Q: The target is a DUF2442 domain-containing protein from Actinomycetota: MLEVTVLRPYAQFPDETVIAYSDIREDQTVEIAIERPRDWGFDSARCLMPAYRWFDIDGFSDKDLAGFELFLRNNAPLIFEFANDPNSGWRAA

The starting binder is a nanobody: QVQLQESGGGLVQPGGSLRLSCAASGFTVGDYAMGWVRQAPGEGREWVSAISKFLGLTYYADSVKGRFTIARDNVKNTLYLLMDSLKSDDTAVYYCARFEPTGRGGPPGKAYWGQGTQVTVSS

Where do they meet?

A: Along target strands carrying Glu35 and Phe42, and loops around Trp40 and Asp58. In the binder's CDR2, Ser52 and the backbones of Phe54 and Leu55 hydrogen-bond to target Glu35. Binder Ala33, Ala50 and Ser52 surround target Phe42, while CDR3 follows target residues 57 to 62. Numbering is sequential along each chain. All structures and binding changes here are computed predictions, not measurements.

Q: Should serine 52 to threonine with glycine 105 to isoleucine weaken binding relative to the starting design, our first parent?

A: Yes, far weaker binding is predicted. In the parent, Ser52 bonds to target Glu35 and Gly105 to the backbone of target Phe60. The candidate cannot be placed reliably, so crowding by the branched replacements is only a guess.

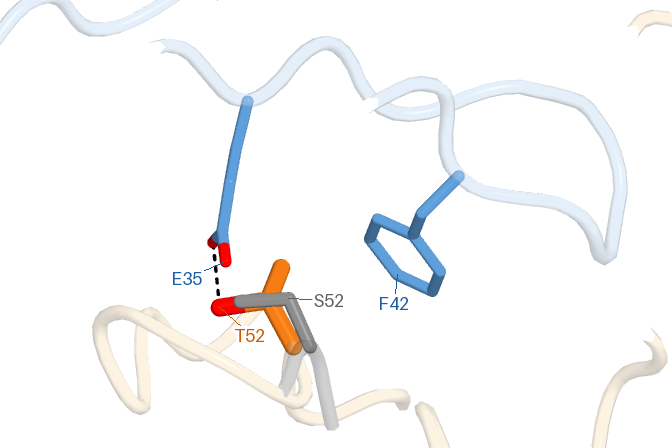
Serine 52 to threonine, with the old side chain gray, the new one orange, and target Glu35 and Phe42 blue. The close-ups each come from a single predicted structure, whose polar contacts are dashed; some don't hold up in repeat predictions, and the text doesn't count them.

Q: Does phenylalanine 54 to tyrosine with lysine 110 to leucine lose or gain affinity?

A: Neither, by prediction, so the parent stays. Tyr54 lies against target Glu35, Ser44 and Arg46 just as phenylalanine does, and position 110 makes no lasting contact either way.

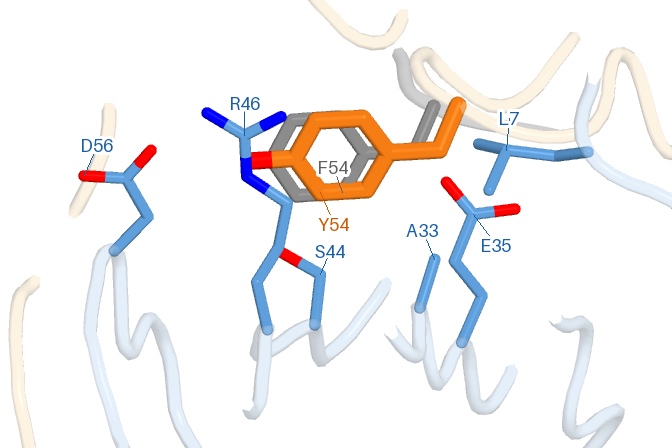
Phenylalanine 54 to tyrosine, near target Glu35, Ser44 and Arg46.

Q: Tell me how alanine 33 to tyrosine with glycine 105 to proline changes affinity.

A: Predicted affinity falls sharply, and no dependable complex emerges. Tyrosine may be too large for alanine's place beside target Phe42, and proline may disrupt the backbone bond to target Phe60.

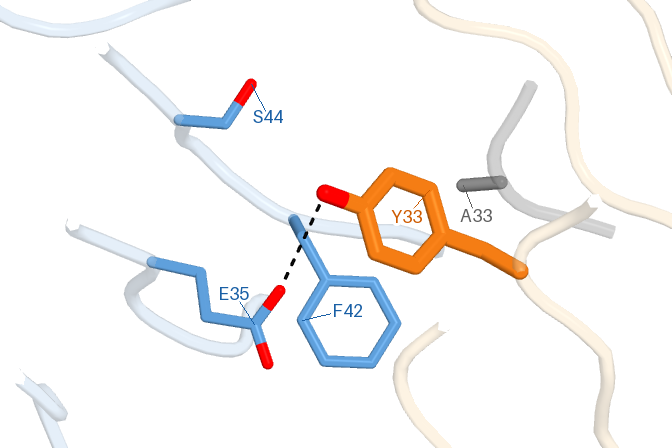
Alanine 33 to tyrosine, near target Glu35, Phe42 and Ser44.

Q: Is phenylalanine 54 to tyrosine with proline 108 to arginine likely to hurt?

A: No, it is predicted to help, and this candidate becomes the parent. Tyr54 now also touches target Ala33 and hydrogen-bonds to target Asp56. Arg108 rests against target Arg38, which proline only grazes. The earlier Tyr54 candidate shows no gain, so arginine or the pairing may matter.

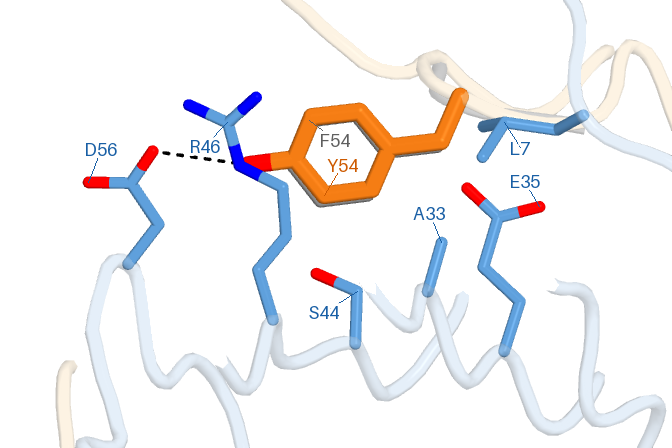
Phenylalanine 54 to tyrosine, near target Ala33, Glu35 and Asp56.

Q: If we swap serine 52 to phenylalanine and arginine 108 to leucine, does the binder hold on differently?

A: Yes, its modelled hold is far weaker, with no trustworthy placement. Phenylalanine cannot supply serine's hydrogen bond to target Glu35 and probably crowds the site, though replacing Arg108 beside target Arg38 may contribute.

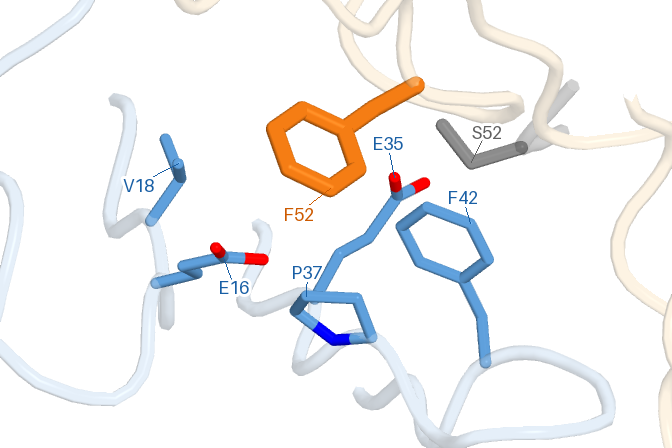
Serine 52 to phenylalanine, near target Glu35, Pro37 and Phe42.

Q: Claim: threonine 28 to serine with arginine 104 to isoleucine binds about as well as the parent. True or false?

A: False; predicted binding is worse. Ile104 keeps contact with target Ile57 but loses the salt bridge to target Asp62. That seems the likelier cause, since position 28 stays clear of the target.

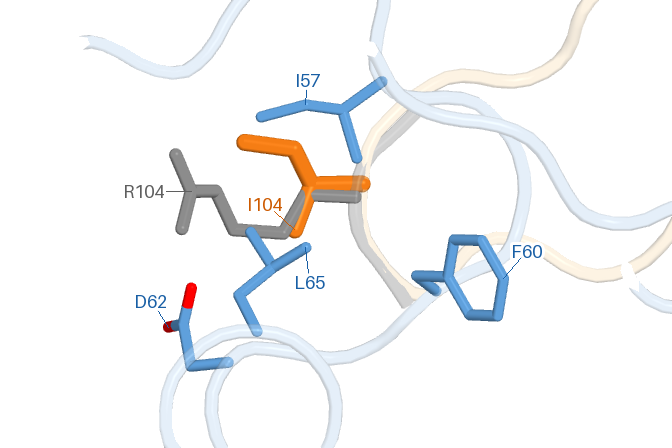
Arginine 104 to isoleucine, near target Ile57 and Asp62.

Q: Would one anticipate weaker binding from glycine 105 to arginine with arginine 108 to tyrosine?

A: Yes, much weaker binding is expected. Position 105 loses its backbone bond to target Phe60, while position 108 trades target Arg38 for Trp40. The loop may need glycine's flexibility to align with the target.

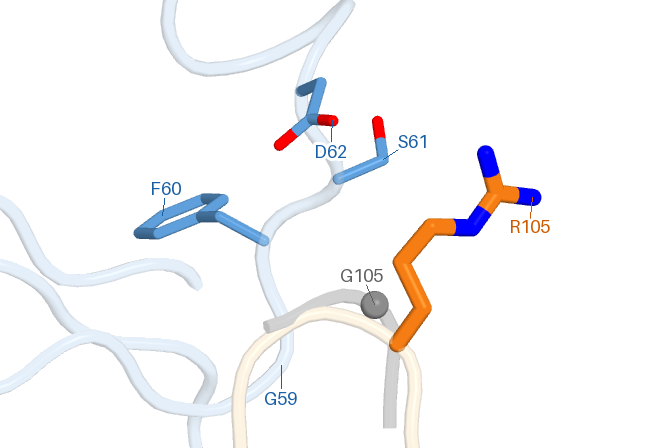
Glycine 105 to arginine, near target Gly59, Phe60 and Asp62.

Q: Is affinity lost or gained with aspartate 31 to serine, tyrosine 54 to asparagine and arginine 108 to proline?

A: Neither is predicted, so the parent stays. Asn54 keeps only the backbone bond to target Glu35, Pro108 still meets target Arg38, and position 31 remains uninvolved. New salt bridges from binder Lys53 to target Asp56 and Asp58 may offset the missing ring.

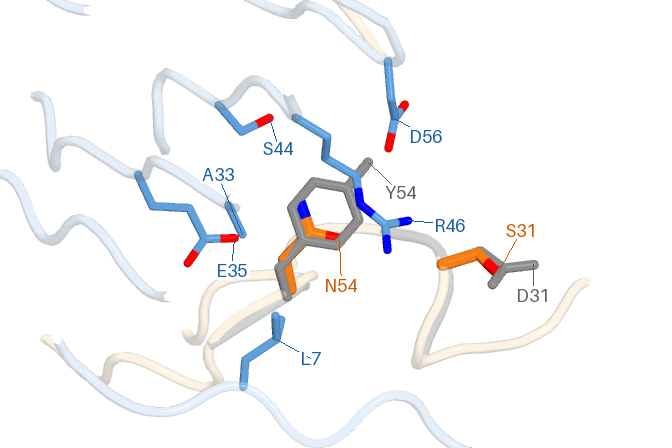
Tyrosine 54 to asparagine and aspartate 31 to serine, with target Glu35 and Asp56.

Q: Tell me whether tyrosine 54 to lysine, arginine 104 to valine and arginine 108 to methionine gain or lose affinity.

A: They lose much of the predicted affinity. Valine cannot form the salt bridge to target Asp62, and lysine might repel target Arg46, but without a reliable complex the cause remains open.

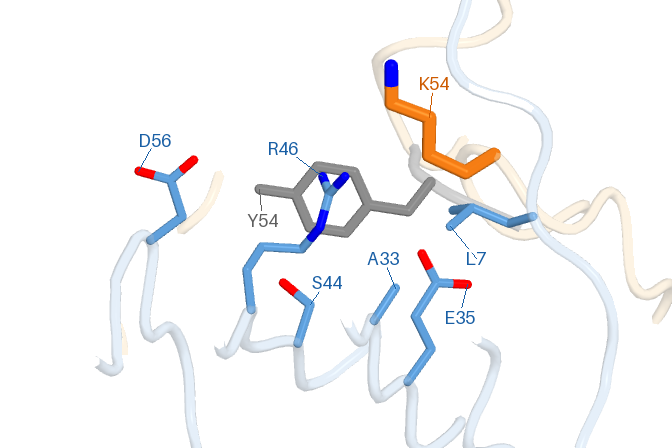
Tyrosine 54 to lysine, near target Glu35, Arg46 and Asp56.

Q: Would arginine 108 to glycine with lysine 110 to proline hurt the interaction?

A: Yes, severely, in the prediction. Gly108 gives up target Arg38 and merely brushes target Trp40, while position 110 stays out of contact. That hardly explains so large a drop; altered loop shape might.

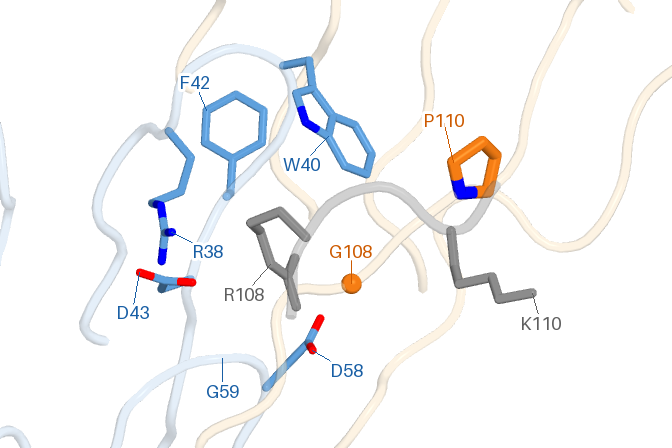
Arginine 108 to glycine and lysine 110 to proline, with target Arg38 and Trp40.

Q: With alanine 50 to valine and arginine 108 to aspartate, does the hold change?

A: Not really, as modelled, and the parent stays. Asp108 leaves target Arg38, and binder Gly103 loses its bond to target Asp58. Val50 reaches target Gly41 as well as Phe42, which may help compensate.

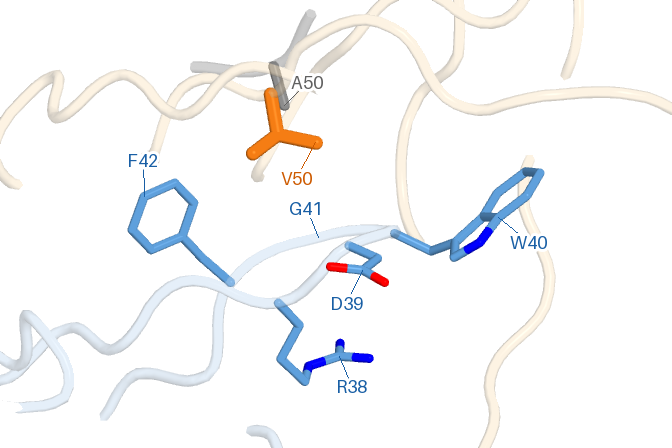
Alanine 50 to valine, near target Trp40, Gly41 and Phe42.

Q: Claim: a candidate with tyrosine 54 to serine, glycine 103 to arginine and glycine 109 to methionine matches the parent. True or false?

A: True; predicted binding is about equal, and the parent is kept. Ser54 hydrogen-bonds to target Arg46, and Met109 makes no stable contact. Position 103 loses its backbone bonds to target Asp58 and Gly59, but binder Thr102 and Gly105 now bond to that glycine, perhaps making up the difference.

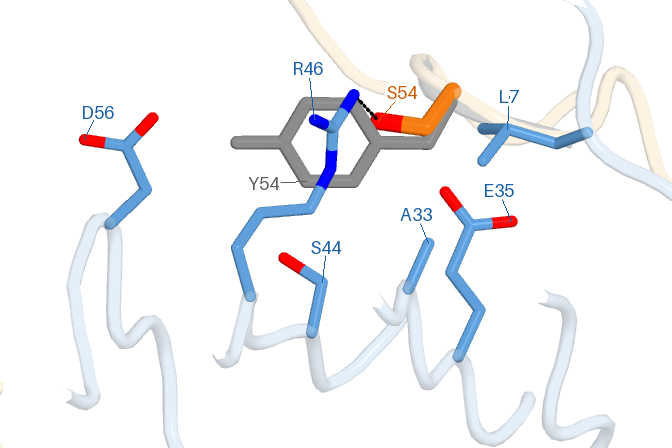
Tyrosine 54 to serine, near target Glu35 and Arg46.

Q: Should we expect weaker binding from tyrosine 54 to leucine, phenylalanine 99 to glutamate and arginine 104 to proline?

A: No, better binding is expected, making this the new parent. Glu99 still touches target Trp40 and adds a hydrogen bond to the target's Phe42 backbone. Leu54 retains target Ala33, Glu35 and Arg46. Pro104 keeps target Ile57 without the bridge to Asp62, while binder Lys53 gains one to target Asp58. No single mutation can take the credit.

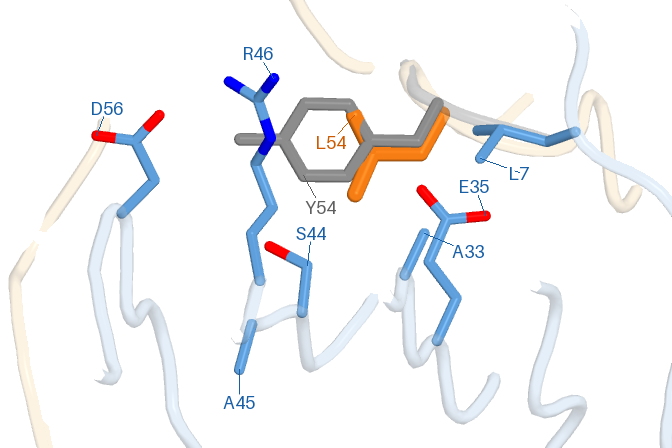
Tyrosine 54 to leucine, near target Ala33, Glu35 and Arg46.

Q: Does affinity fall or rise with isoleucine 51 to methionine, leucine 55 to histidine and tyrosine 59 to asparagine?

A: It is predicted to fall. His55 and Asn59 add hydrogen bonds but lose target Leu7 and Trp40 respectively, while position 51 stays marginal. Covering those hydrophobic residues may be worth more than the new polar contacts.

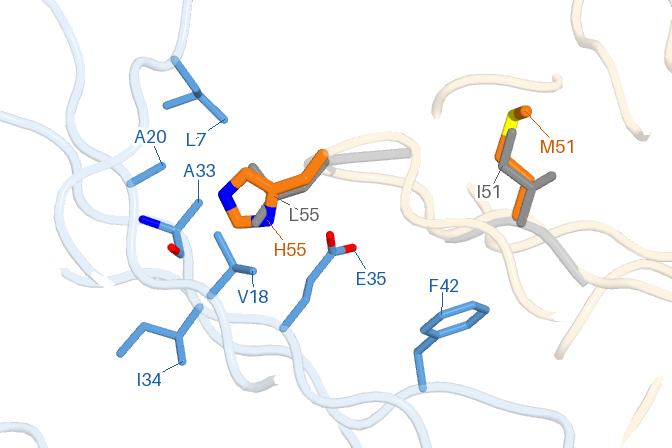
Leucine 55 to histidine and isoleucine 51 to methionine, with target Leu7, Val18 and Phe42.

Q: Tell me what serine 52 to alanine, leucine 55 to asparagine and threonine 102 to tyrosine do to affinity.

A: Computed affinity drops steeply, leaving no credible arrangement to inspect. Alanine lacks the hydroxyl that bonds to target Glu35, and asparagine probably suits target Leu7 and Val18 poorly. Tyrosine could also disturb the backbone bond to target Asp58.

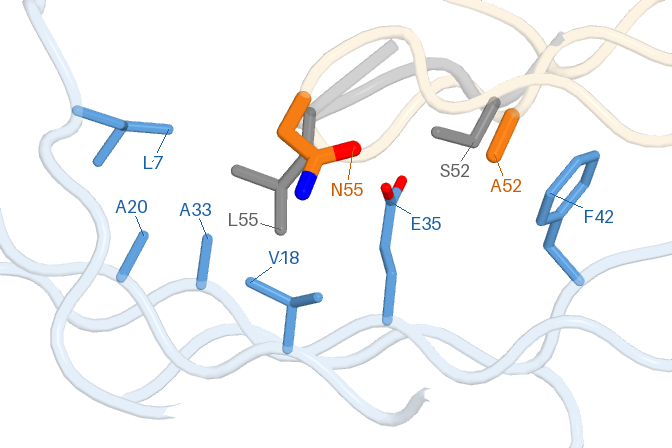
Leucine 55 to asparagine and serine 52 to alanine, overlaid on the parent's pose, with target Leu7, Val18 and Glu35.

Q: Are lysine 53 to arginine, leucine 54 to histidine and glycine 109 to methionine likely to hurt?

A: Yes, a large loss is predicted, although Met109 meets target Trp40. Position 53 loses its bonds to target Glu35 and Asp58, and His54 loses target Ala33. Binder Gly105 and Arg108 also lose bonds to the target's backbone, suggesting a wider shift.

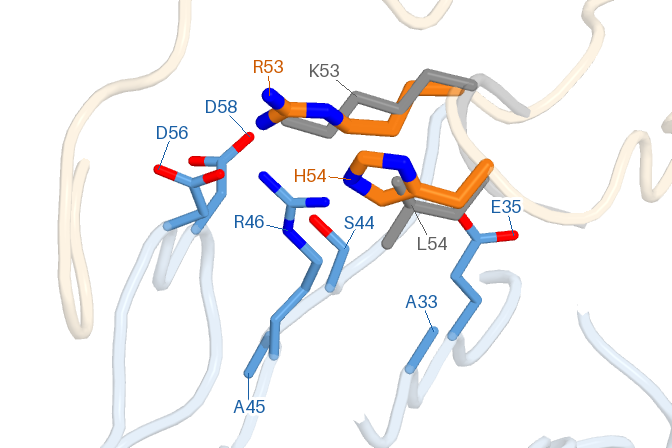
Leucine 54 to histidine and lysine 53 to arginine, with target Glu35, Arg46 and Asp58.

Q: If we swap glycine 56 to lysine, glutamate 99 to methionine and arginine 108 to phenylalanine, is the hold different?

A: Yes, the predicted hold is far weaker. The parent's Glu99 and Arg108 both hydrogen-bond to the target's Phe42 backbone. Their replacements lie against target Trp40 and Gly41 without those bonds, a plausible cause. Position 56 remains peripheral.

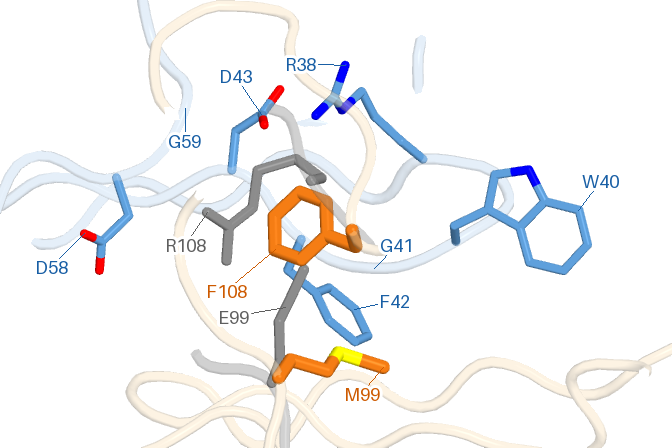
Arginine 108 to phenylalanine and glutamate 99 to methionine, with target Trp40, Gly41 and Phe42.

Q: Claim: alanine 33 to asparagine with lysine 53 to arginine leaves binding about equal. True or false?

A: False; predicted binding improves, and both mutations are kept. Asn33 stays against target Phe42 and adds a hydrogen bond to its backbone. Arg53 bonds to target Ser44 and moves the salt bridge from target Asp58 to Asp56, while binder Arg108 gains one to target Asp43. Arg53 also appears in a far weaker candidate, so its value probably depends on its neighbours.

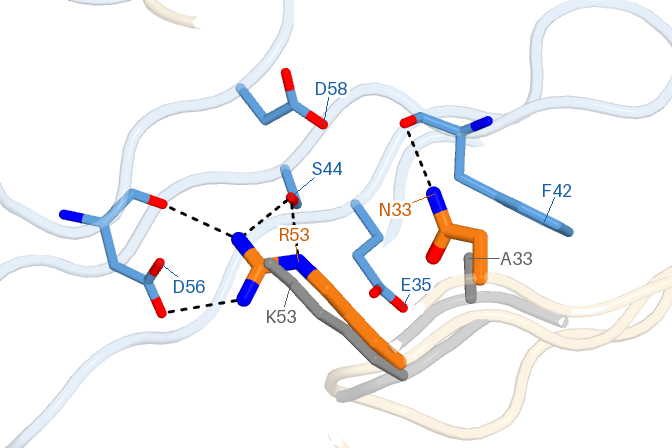
Lysine 53 to arginine and alanine 33 to asparagine, with target Phe42, Ser44 and Asp56.

Q: Which design is best overall?

A: That one, with Asn33, Arg53, Leu54, Glu99, Pro104 and Arg108. Its interface is confidently modelled, and it is predicted to bind far better than the start: QVQLQESGGGLVQPGGSLRLSCAASGFTVGDYNMGWVRQAPGEGREWVSAISRLLGLTYYADSVKGRFTIARDNVKNTLYLLMDSLKSDDTAVYYCAREEPTGPGGPRGKAYWGQGTQVTVSS

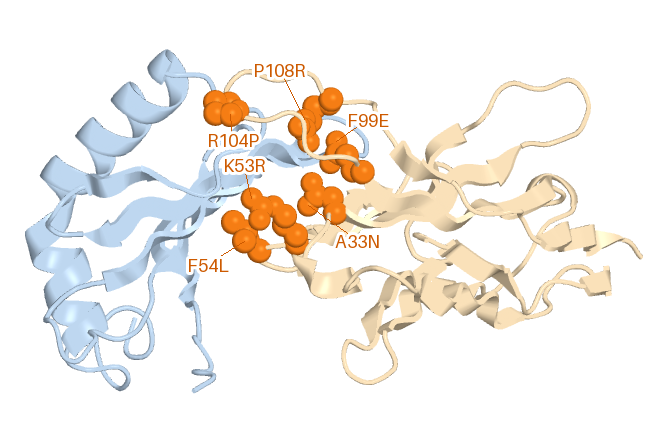
The final complex, with the target pale blue, the binder pale orange and the changed side chains as orange spheres.

Q: What does this target want from a binder?

A: The predictions favor hydrophobic cover combined with well-placed polar groups. Binder Leu55 covers target Leu7, Val18 and Ala20, while binder Trp47 and Tyr59 flank target Trp40. Polar side chains at binder positions 33, 99 and 108 bond to the target's Phe42 backbone. A small hydroxyl at binder 52 meets target Glu35, and a positive charge at binder 53 pairs with target Asp56 or Asp58. Binder residues 102 to 105 follow the target's loop mainly through backbone bonds, with proline acceptable at 104. Binder position 54 tolerates several side chains, perhaps because its bond to target Glu35 uses the backbone.

The predictions argue against making Leu55 polar or making positions 99 and 108 both hydrophobic. They also favor keeping Ser52 and Gly105: every candidate replacing either fares far worse, though always alongside other mutations.